# An antibody Fv against a Planctomycetota amidohydrolase

A tryptophan stood out at this largely helical site, a broad aromatic ring among many charged side chains. The target was an amidohydrolase from Planctomycetota, possibly a single domain of it, and the binder was an antibody Fv. Every structure and outcome here is a computed prediction, and none was measured in an assay.

Target sequence: MVEANDVERRITEELAHAWMVRTFVKHSPEAEDFPELMQVVRTIFDCSRAIEAREGNPEAMVAMLKKKLSKLRRAAEQFREDAPKASTHTNFVQAVISLDACIASLGRLAEVEIANLADSMGSADATPS

Starting Fv: VH: EVQLVQSGAEVKKPGESLKISCKASGYSSTYYWIGWVRQMPGKGLEWMGIIDVYNSDTRYSPSFQGQVTISADKSISTAYLQWSSLKASDTAMYYCARMGLFPNAFKYWGQGTLVTVSS VL: DIQMTQSPSSLSASVGDRVTITCQASQDIKYYINWYQQKPGKAPKLLIYDVDDLETGVPSRFSGSGSGTDFTLTISSLQPEDIATYYCQQMTYGLEMTFGQGTKVEIK

Computed backbone of the complex, before any changes:
Amino acid sequence: MVEANDVERRITEELAHAWMVRTFVKHSPEAEDFPELMQVVRTIFDCSRAIEAREGNPEAMVAMLKKKLSKLRRAAEQFREDAPKASTHTNFVQAVISLDACIASLGRLAEVEIANLADSMGSADATPS
Amino acid sequence: EVQLVQSGAEVKKPGESLKISCKASGYSSTYYWIGWVRQMPGKGLEWMGIIDVYNSDTRYSPSFQGQVTISADKSISTAYLQWSSLKASDTAMYYCARMGLFPNAFKYWGQGTLVTVSS
Amino acid sequence: DIQMTQSPSSLSASVGDRVTITCQASQDIKYYINWYQQKPGKAPKLLIYDVDDLETGVPSRFSGSGSGTDFTLTISSLQPEDIATYYCQQMTYGLEMTFGQGTKVEIK
């Protein structure tokens, strides 16, 4: 069981890591010469945007993450194949490692049961921080 | 959905004080930046400043430093724009705007507050 | 302070025309540029960020391009609902930003 605000924060943190990989690849010279790299760029963008639309609703965020996870995994697999073809620079090796780590963590977060206190909504309004 | 709701239109005289508000609603994280943007009649958009509503860290455009005060009350998710002494040249539409989670951009906009300052 | 210069200041085009709006920064802003649409009497609306990323709900006829100091917003086939003023904006340092002066688009 994980608290609702904690799961939203952790999903957002892992998506922030994936976003850094996206930003690096999108603006790399390699993406100009090897446009297959843009597949992972678009997938991270589309998935992150869909999950951002659920900001403030942890249950909806987890549901959307579950829906997008297979696309994210497939994009990471494709990026692992494409990155060494596009560049020998160690930054691309680190990008592959980083994205794999992010998606593994997102996979675990998609499996977490939220400690749902929706029936005690007064607790959310009155909770001292 | 994140929404930004601004206080209503104001009609003022030169020399009067004014404080207008921008309330964020819809659940979001406790950390967000609210910017203020001026649009004079028939003119373009001008960034005035930005505030982190959680810790009140505030940055001003050089053109507006010392001309206005930006503040926030995190307990009600509200940012404020304030003048101690209005001028006729302060007549404008004032927008508040919030950064997106991932976009480095103003994704959410308030409806605007029209401020009219005339003798 | 980074200045953003848009061209043209206004334009008039027919439905279906390709429209191009340019924005020039006074210094290198890499890819930290956004585009906004403002319809008459309405608040601005984010169209494009990070050069060419379309915000949710923005039609695919809108596109962005450029890098460094020269950036372009393109409407591939102008529609009547695209009557608006368009603004570029730099946010190179995140909290410090500048808008272009705007480009008013009208239908002939």

Binder residues are marked HC (heavy chain) or LC (light chain), and unmarked residues belong to the target. Numbering is sequential along each chain and follows no antibody scheme. A script chose the swaps, making each candidate from the best design so far, the incumbent.

## The antibody loops

The first candidate combined HC Y27→K in CDR-H1 with LC D53→Q in CDR-L2. The starting design had no reliable placement on the target, so neither old residue had known partners. Against that start, the predicted binding outcome was a loss. The candidate also lacked a reliable placement, leaving no contacts to explain the result.

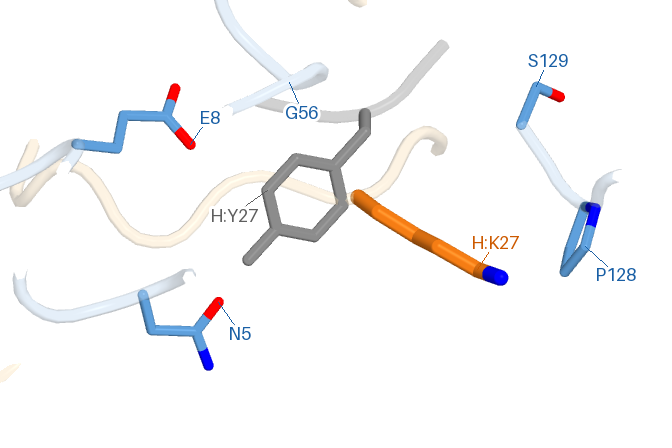
HC Y27→K is shown with target residues including N5, E8 and G56, with the old side chain gray, the new one orange and the target's residues blue. Here and below, any dashes link polar atoms that lie close in one sampled model; only those that persist from model to model count as bonds in the text.

Next came HC S28→I in CDR-H1, with HC R98→Y and HC L101→I in CDR-H3, again at positions without known partners. The computed verdict was impairment. The complex remained unresolved, and no swap could be singled out.

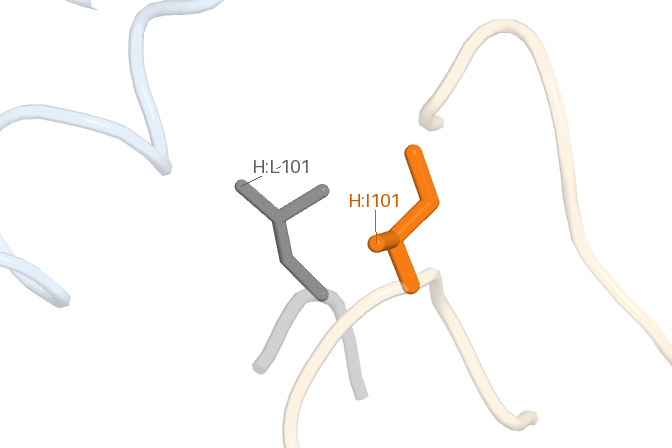
HC L101→I is shown with the old binder laid onto the new pose and no target residue close enough to draw.

LC Y31→H in CDR-L1 and LC G94→T in CDR-L3 were then tried on the same unplaced start. In the model, the pair appeared to boost binding, and it became the incumbent. A credible pose emerged in which LC H31 lay against H27 and hydrogen-bonded to it, while LC T94 made no lasting contact. The compact, polar histidine may have suited that edge of the site, although the swaps were never separated.

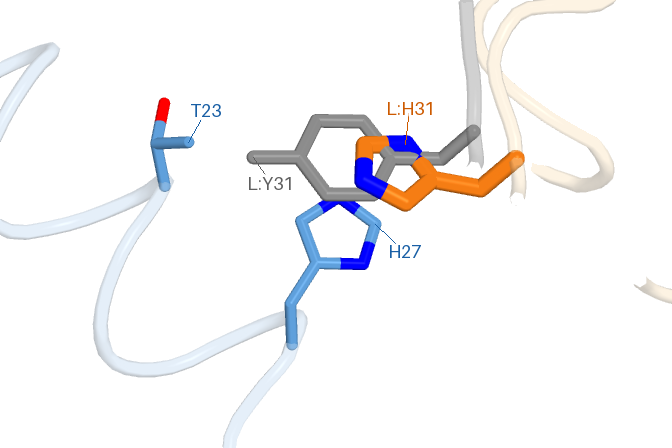
LC Y31→H is shown with target T23 and H27.

## The charged surface and the W19 patch

The next candidate carried HC K107→A, LC Y32→H and LC D52→S. HC K107 had formed a salt bridge with E52 but also pressed against the similarly charged R49. LC D52 had a salt bridge with K26, and LC Y32 had no regular partner. Following these swaps, the complex showed greatly improved predicted binding, and all were carried forward.

HC A107 only grazed R49, and LC S52 only grazed K26, while LC H32 stayed out of contact. Elsewhere, HC Y108 gained a hydrogen bond to R49 and HC F102 reached T12. Relief of the repulsion between lysine and arginine plausibly outweighed the lost salt bridges, but the gain belonged to the set as a whole.

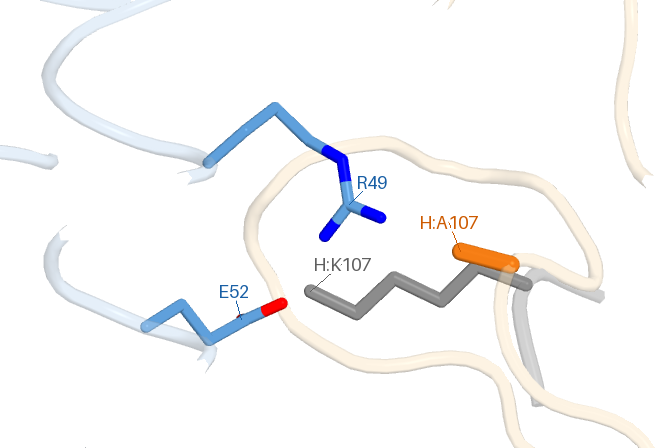
HC K107→A is shown with target R49 and E52.

HC S29→T, HC F102→N and LC D50→L followed. HC S29 had no steady partner, whereas HC F102 nestled among T12, L15, A16, W19, S48 and E52, its backbone hydrogen-bonding to R49 and E52. LC D50 held K26 through a salt bridge and a backbone hydrogen bond, and also bonded to H27. For this variant, modelled binding deteriorated sharply, and the pose became unreliable. Asparagine probably could not replace a phenyl ring in that largely nonpolar patch, and leucine offered K26 no charge. Any of the swaps could have contributed.

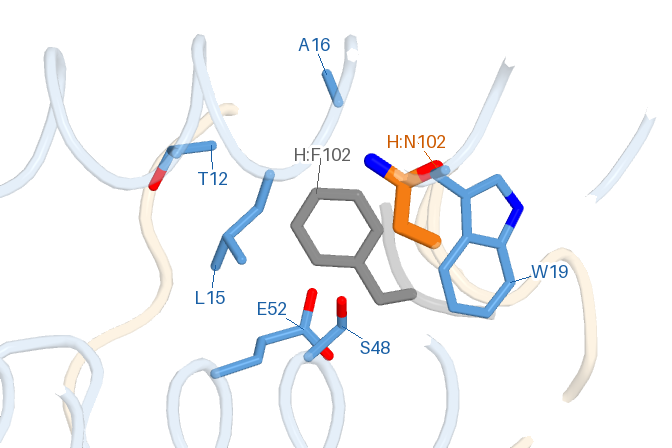
HC F102→N is laid onto the earlier pose with target T12, L15, A16, W19, S48 and E52.

Another candidate paired HC R98→M with LC D53→E. HC R98 had a salt bridge with E55, while LC D53 bridged to R22 and K26 and rested against K26 and F45. The predicted outcome relative to the incumbent was a large loss, with no dependable placement. Methionine removed the charge facing E55. Glutamate kept its charge but added length, which may have fitted poorly between R22 and K26, though its effect was not isolated.

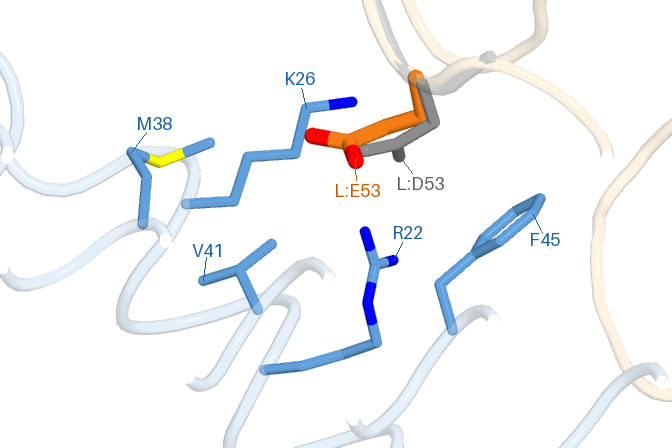
LC D53→E is laid onto the earlier pose with target residues including R22, K26 and F45.

HC R98→P came with HC P103→T and LC T56→P. Besides the arginine's link to E55, these swaps involved the packing of HC P103 against W19, F45 and R49, and the glancing contact of LC T56 with D46 and R49. The computed verdict was severe impairment, and the complex could not be placed with confidence. Loss of the salt bridge was one possible cause. Removing and adding prolines could also have reshaped the loops and taken a well-fitted ring away from the target's aromatics.

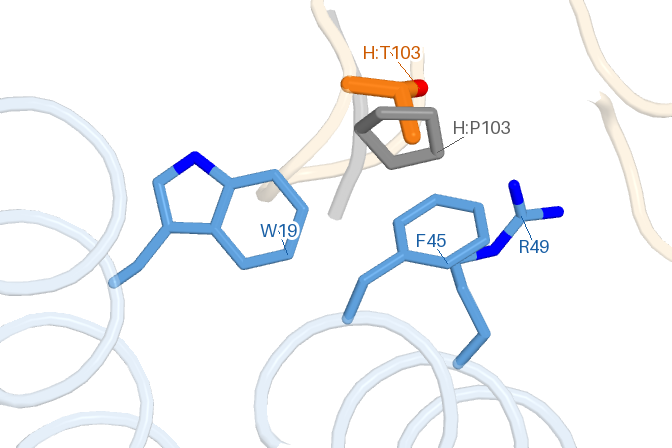
HC P103→T is shown with target W19, F45 and R49.

## The heavy chain around E52 and E55

HC S29→F was tried alone, at a CDR-H1 position with no consistent target contact. In the model, it appeared to compromise binding badly, and no trustworthy pose remained. The contacts did not explain this. Both replacements tried here were bulkier than serine, so the loop may have had little room to spare.

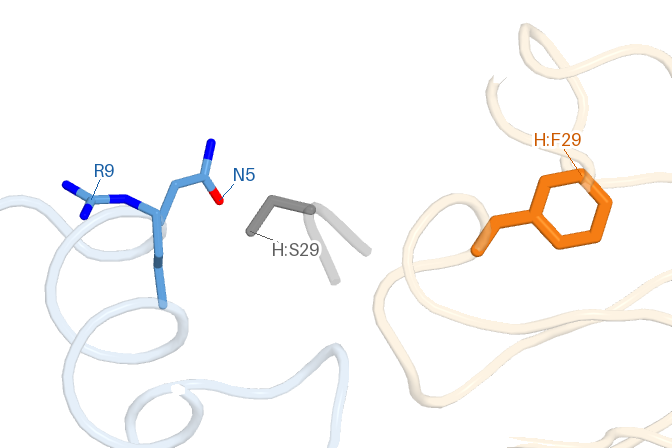
HC S29→F is laid onto the earlier pose with target N5 and R9.

HC R98→T was also a lone swap, replacing the arginine that paired with E55. Following it, the complex showed heavily impaired predicted binding and lost its defined pose. This isolated the position's importance. A long, positive side chain was probably needed to reach E55, and it may also have supported the base of CDR-H3. Either role would fit the earlier candidates carrying tyrosine, methionine or proline there.

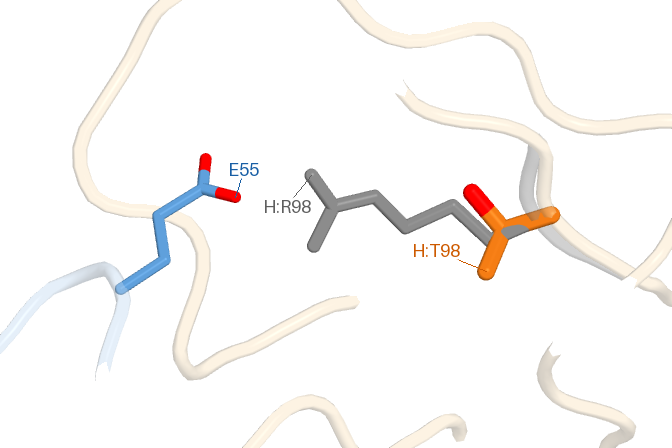
HC R98→T is laid onto the earlier pose with target E55.

The next candidate joined HC Y32→H to LC M91→T and LC L95→N. HC Y32 had only brushed E55, and the CDR-L3 residues had no stable partners. For this variant, modelled binding persisted essentially unchanged, so the incumbent stayed. None of the new side chains engaged the target steadily, which suggested that these positions contributed little directly.

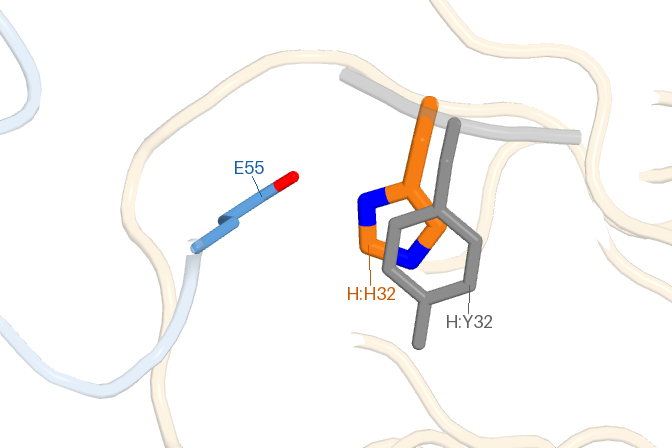
HC Y32→H is shown with target E55.

HC M99→L changed a single CDR-H3 residue that had no persistent contact with the target. The predicted binding outcome was a gain, and this candidate became the incumbent. The leucine made no steady contact either, but HC Y108 acquired a hydrogen bond to E52. The benefit was probably indirect, with the branched, less flexible side chain helping to settle the loop.

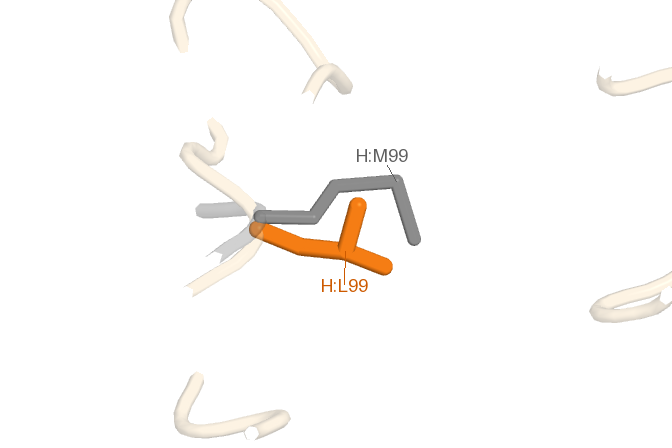
HC M99→L is shown with no target residue close enough to draw.

HC R98→H, HC L101→Y and LC H31→L were then introduced together. The old residues had supplied, respectively, the E55 salt bridge, a backbone hydrogen bond to E52 and packing against H27. The computed verdict was marked impairment, with no credible pose. Histidine is shorter than arginine and mostly uncharged, so the change at HC 98 might have been enough. The other swaps could not be judged separately.

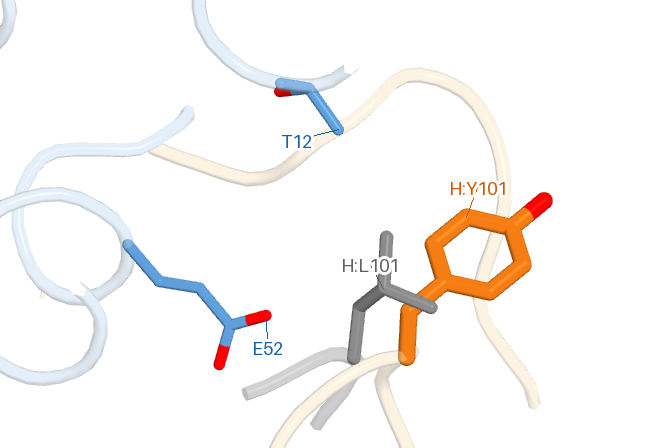
HC L101→Y is laid onto the earlier pose with target T12 and E52.

## CDR-H3 and the light-chain side

HC N104→P, LC I33→L and LC Y93→D all replaced residues without regular target partners. In the model, the combination appeared to boost binding, and it was carried forward. HC P104 now lay against W19, while LC L33 and LC D93 made no steady contact. LC S52 gained a hydrogen bond to K26, and HC E1 lost a salt bridge with R54. Proline packs well on aromatic rings and stiffens loops, making it a plausible but unproven source of the gain.

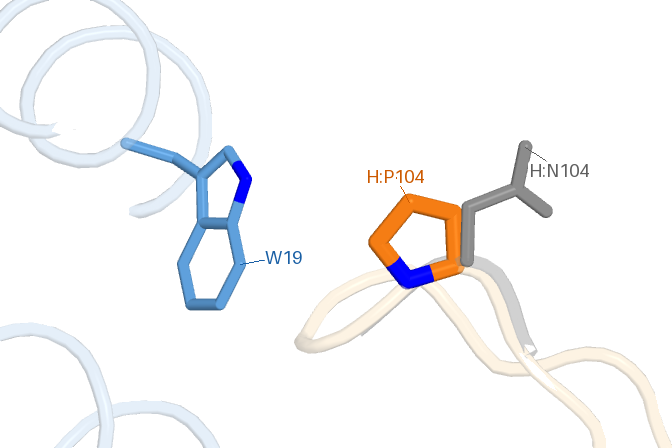
HC N104→P is shown with target W19.

HC F102→Y and HC Y108→F added a hydroxyl to one ring and removed it from another. HC F102 had occupied the patch beside W19, while HC Y108 had packed against R49, E52 and A53 and hydrogen-bonded to R49 and E52. Following the swaps, the complex showed impaired predicted binding.

HC Y102 formed hydrogen bonds to the backbone of T12 and A16 but no longer packed on T12. HC F108 kept its packing and lost its hydrogen bonds, and the bond from LC S52 to K26 also disappeared. The new bonds apparently did not repay those losses, perhaps because a hydroxyl was more useful beside charged residues than in a nonpolar patch.

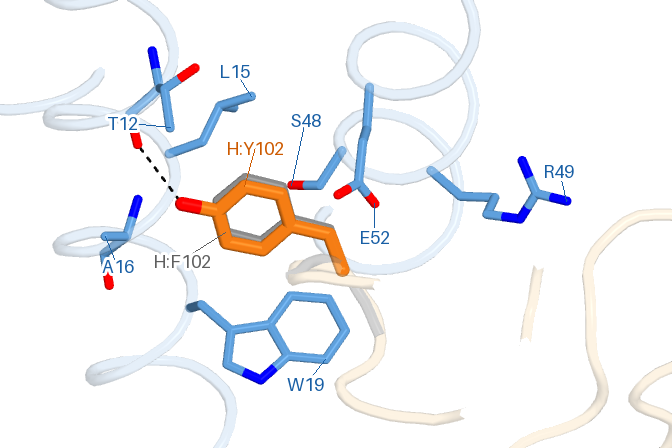
HC F102→Y is shown with target residues including T12, L15, A16 and W19.

HC Y108→F recurred alongside HC R98→N and LC D53→V. The old residues had bonded to R49 and E52, to E55, and to R22 and K26, respectively. For this variant, modelled binding deteriorated steeply, and the placement became uncertain. Each swap removed a group that complemented the target's charges, so the damage may have been cumulative.

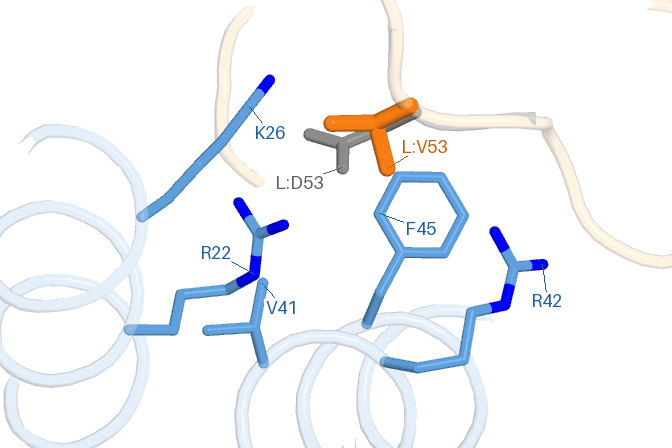
LC D53→V is laid onto the earlier pose with target residues including R22, K26 and F45.

HC Y54→G and HC F106→Y, both at positions without steady contacts, were combined with LC S52→D, whose serine had hydrogen-bonded to K26. The predicted outcome against the incumbent was a wash, and the swaps were not kept. LC D52 regained its salt bridge with K26, the new heavy-chain residues found no partners, and HC V2 lost its packing on A53. With LC D50 and LC D53 already serving K26, another acid may have added little.

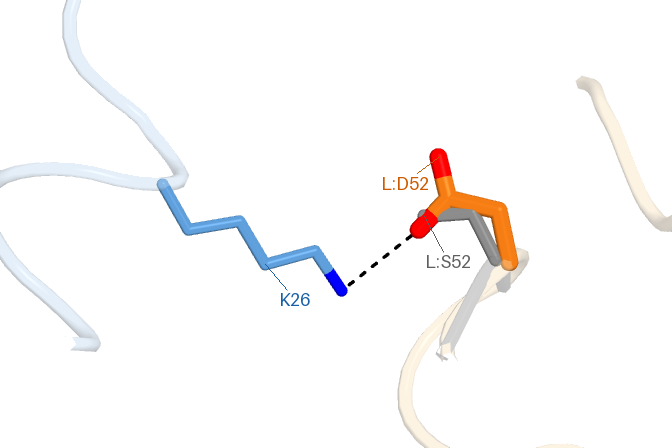
LC S52→D is shown with target K26.

## The complete interface

The best design overall was the candidate that introduced HC N104→P, LC I33→L and LC Y93→D. It also retained HC M99→L, HC K107→A, LC Y31→H, LC Y32→H, LC D52→S and LC G94→T. Its predicted binding was far better than that of the start, and its interface was confidently modelled.

Final Fv: VH: EVQLVQSGAEVKKPGESLKISCKASGYSSTYYWIGWVRQMPGKGLEWMGIIDVYNSDTRYSPSFQGQVTISADKSISTAYLQWSSLKASDTAMYYCARLGLFPPAFAYWGQGTLVTVSS VL: DIQMTQSPSSLSASVGDRVTITCQASQDIKHHLNWYQQKPGKAPKLLIYDVSDLETGVPSRFSGSGSGTDFTLTISSLQPEDIATYYCQQMTDTLEMTFGQGTKVEIK

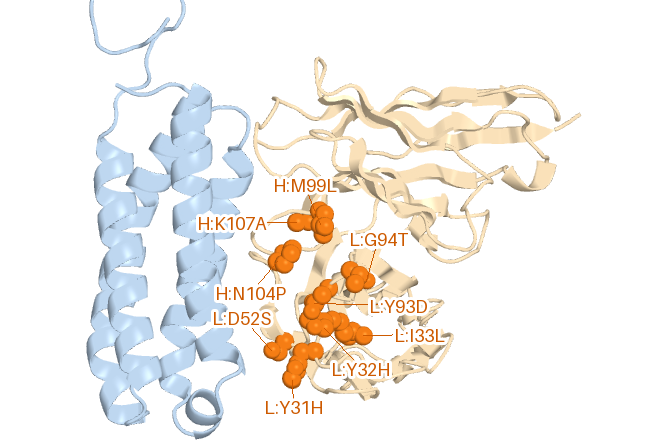
The whole final complex is shown with the target pale blue, the binder pale orange and the side chains that differ from the start as orange spheres.

## What the target wants

The predictions favored nonpolar rings around W19, with phenylalanine at HC 102 reaching toward L15 and A16, prolines at HC 103 and HC 104, and LC Y49 packing on W19 and F45. Around this patch they favored complementary polar groups. Arginine at HC 98 paired with E55, and tyrosine at HC 108 bonded to R49 and E52. Aspartates at LC 50 and LC 53 served K26, the latter also reaching R22, while histidine at LC 31 met H27. Leucine at HC 99 seemed to help from behind the interface.

The clearest changes to avoid were replacing HC R98 and putting a large ring at HC 29, since each gave a large predicted loss in a single swap. Evidence from combined swaps also argued against a positive charge at HC 107 beside R49, a polar side chain at HC 102, and loss of the HC Y108 hydroxyl or the aspartates at LC 50 and LC 53.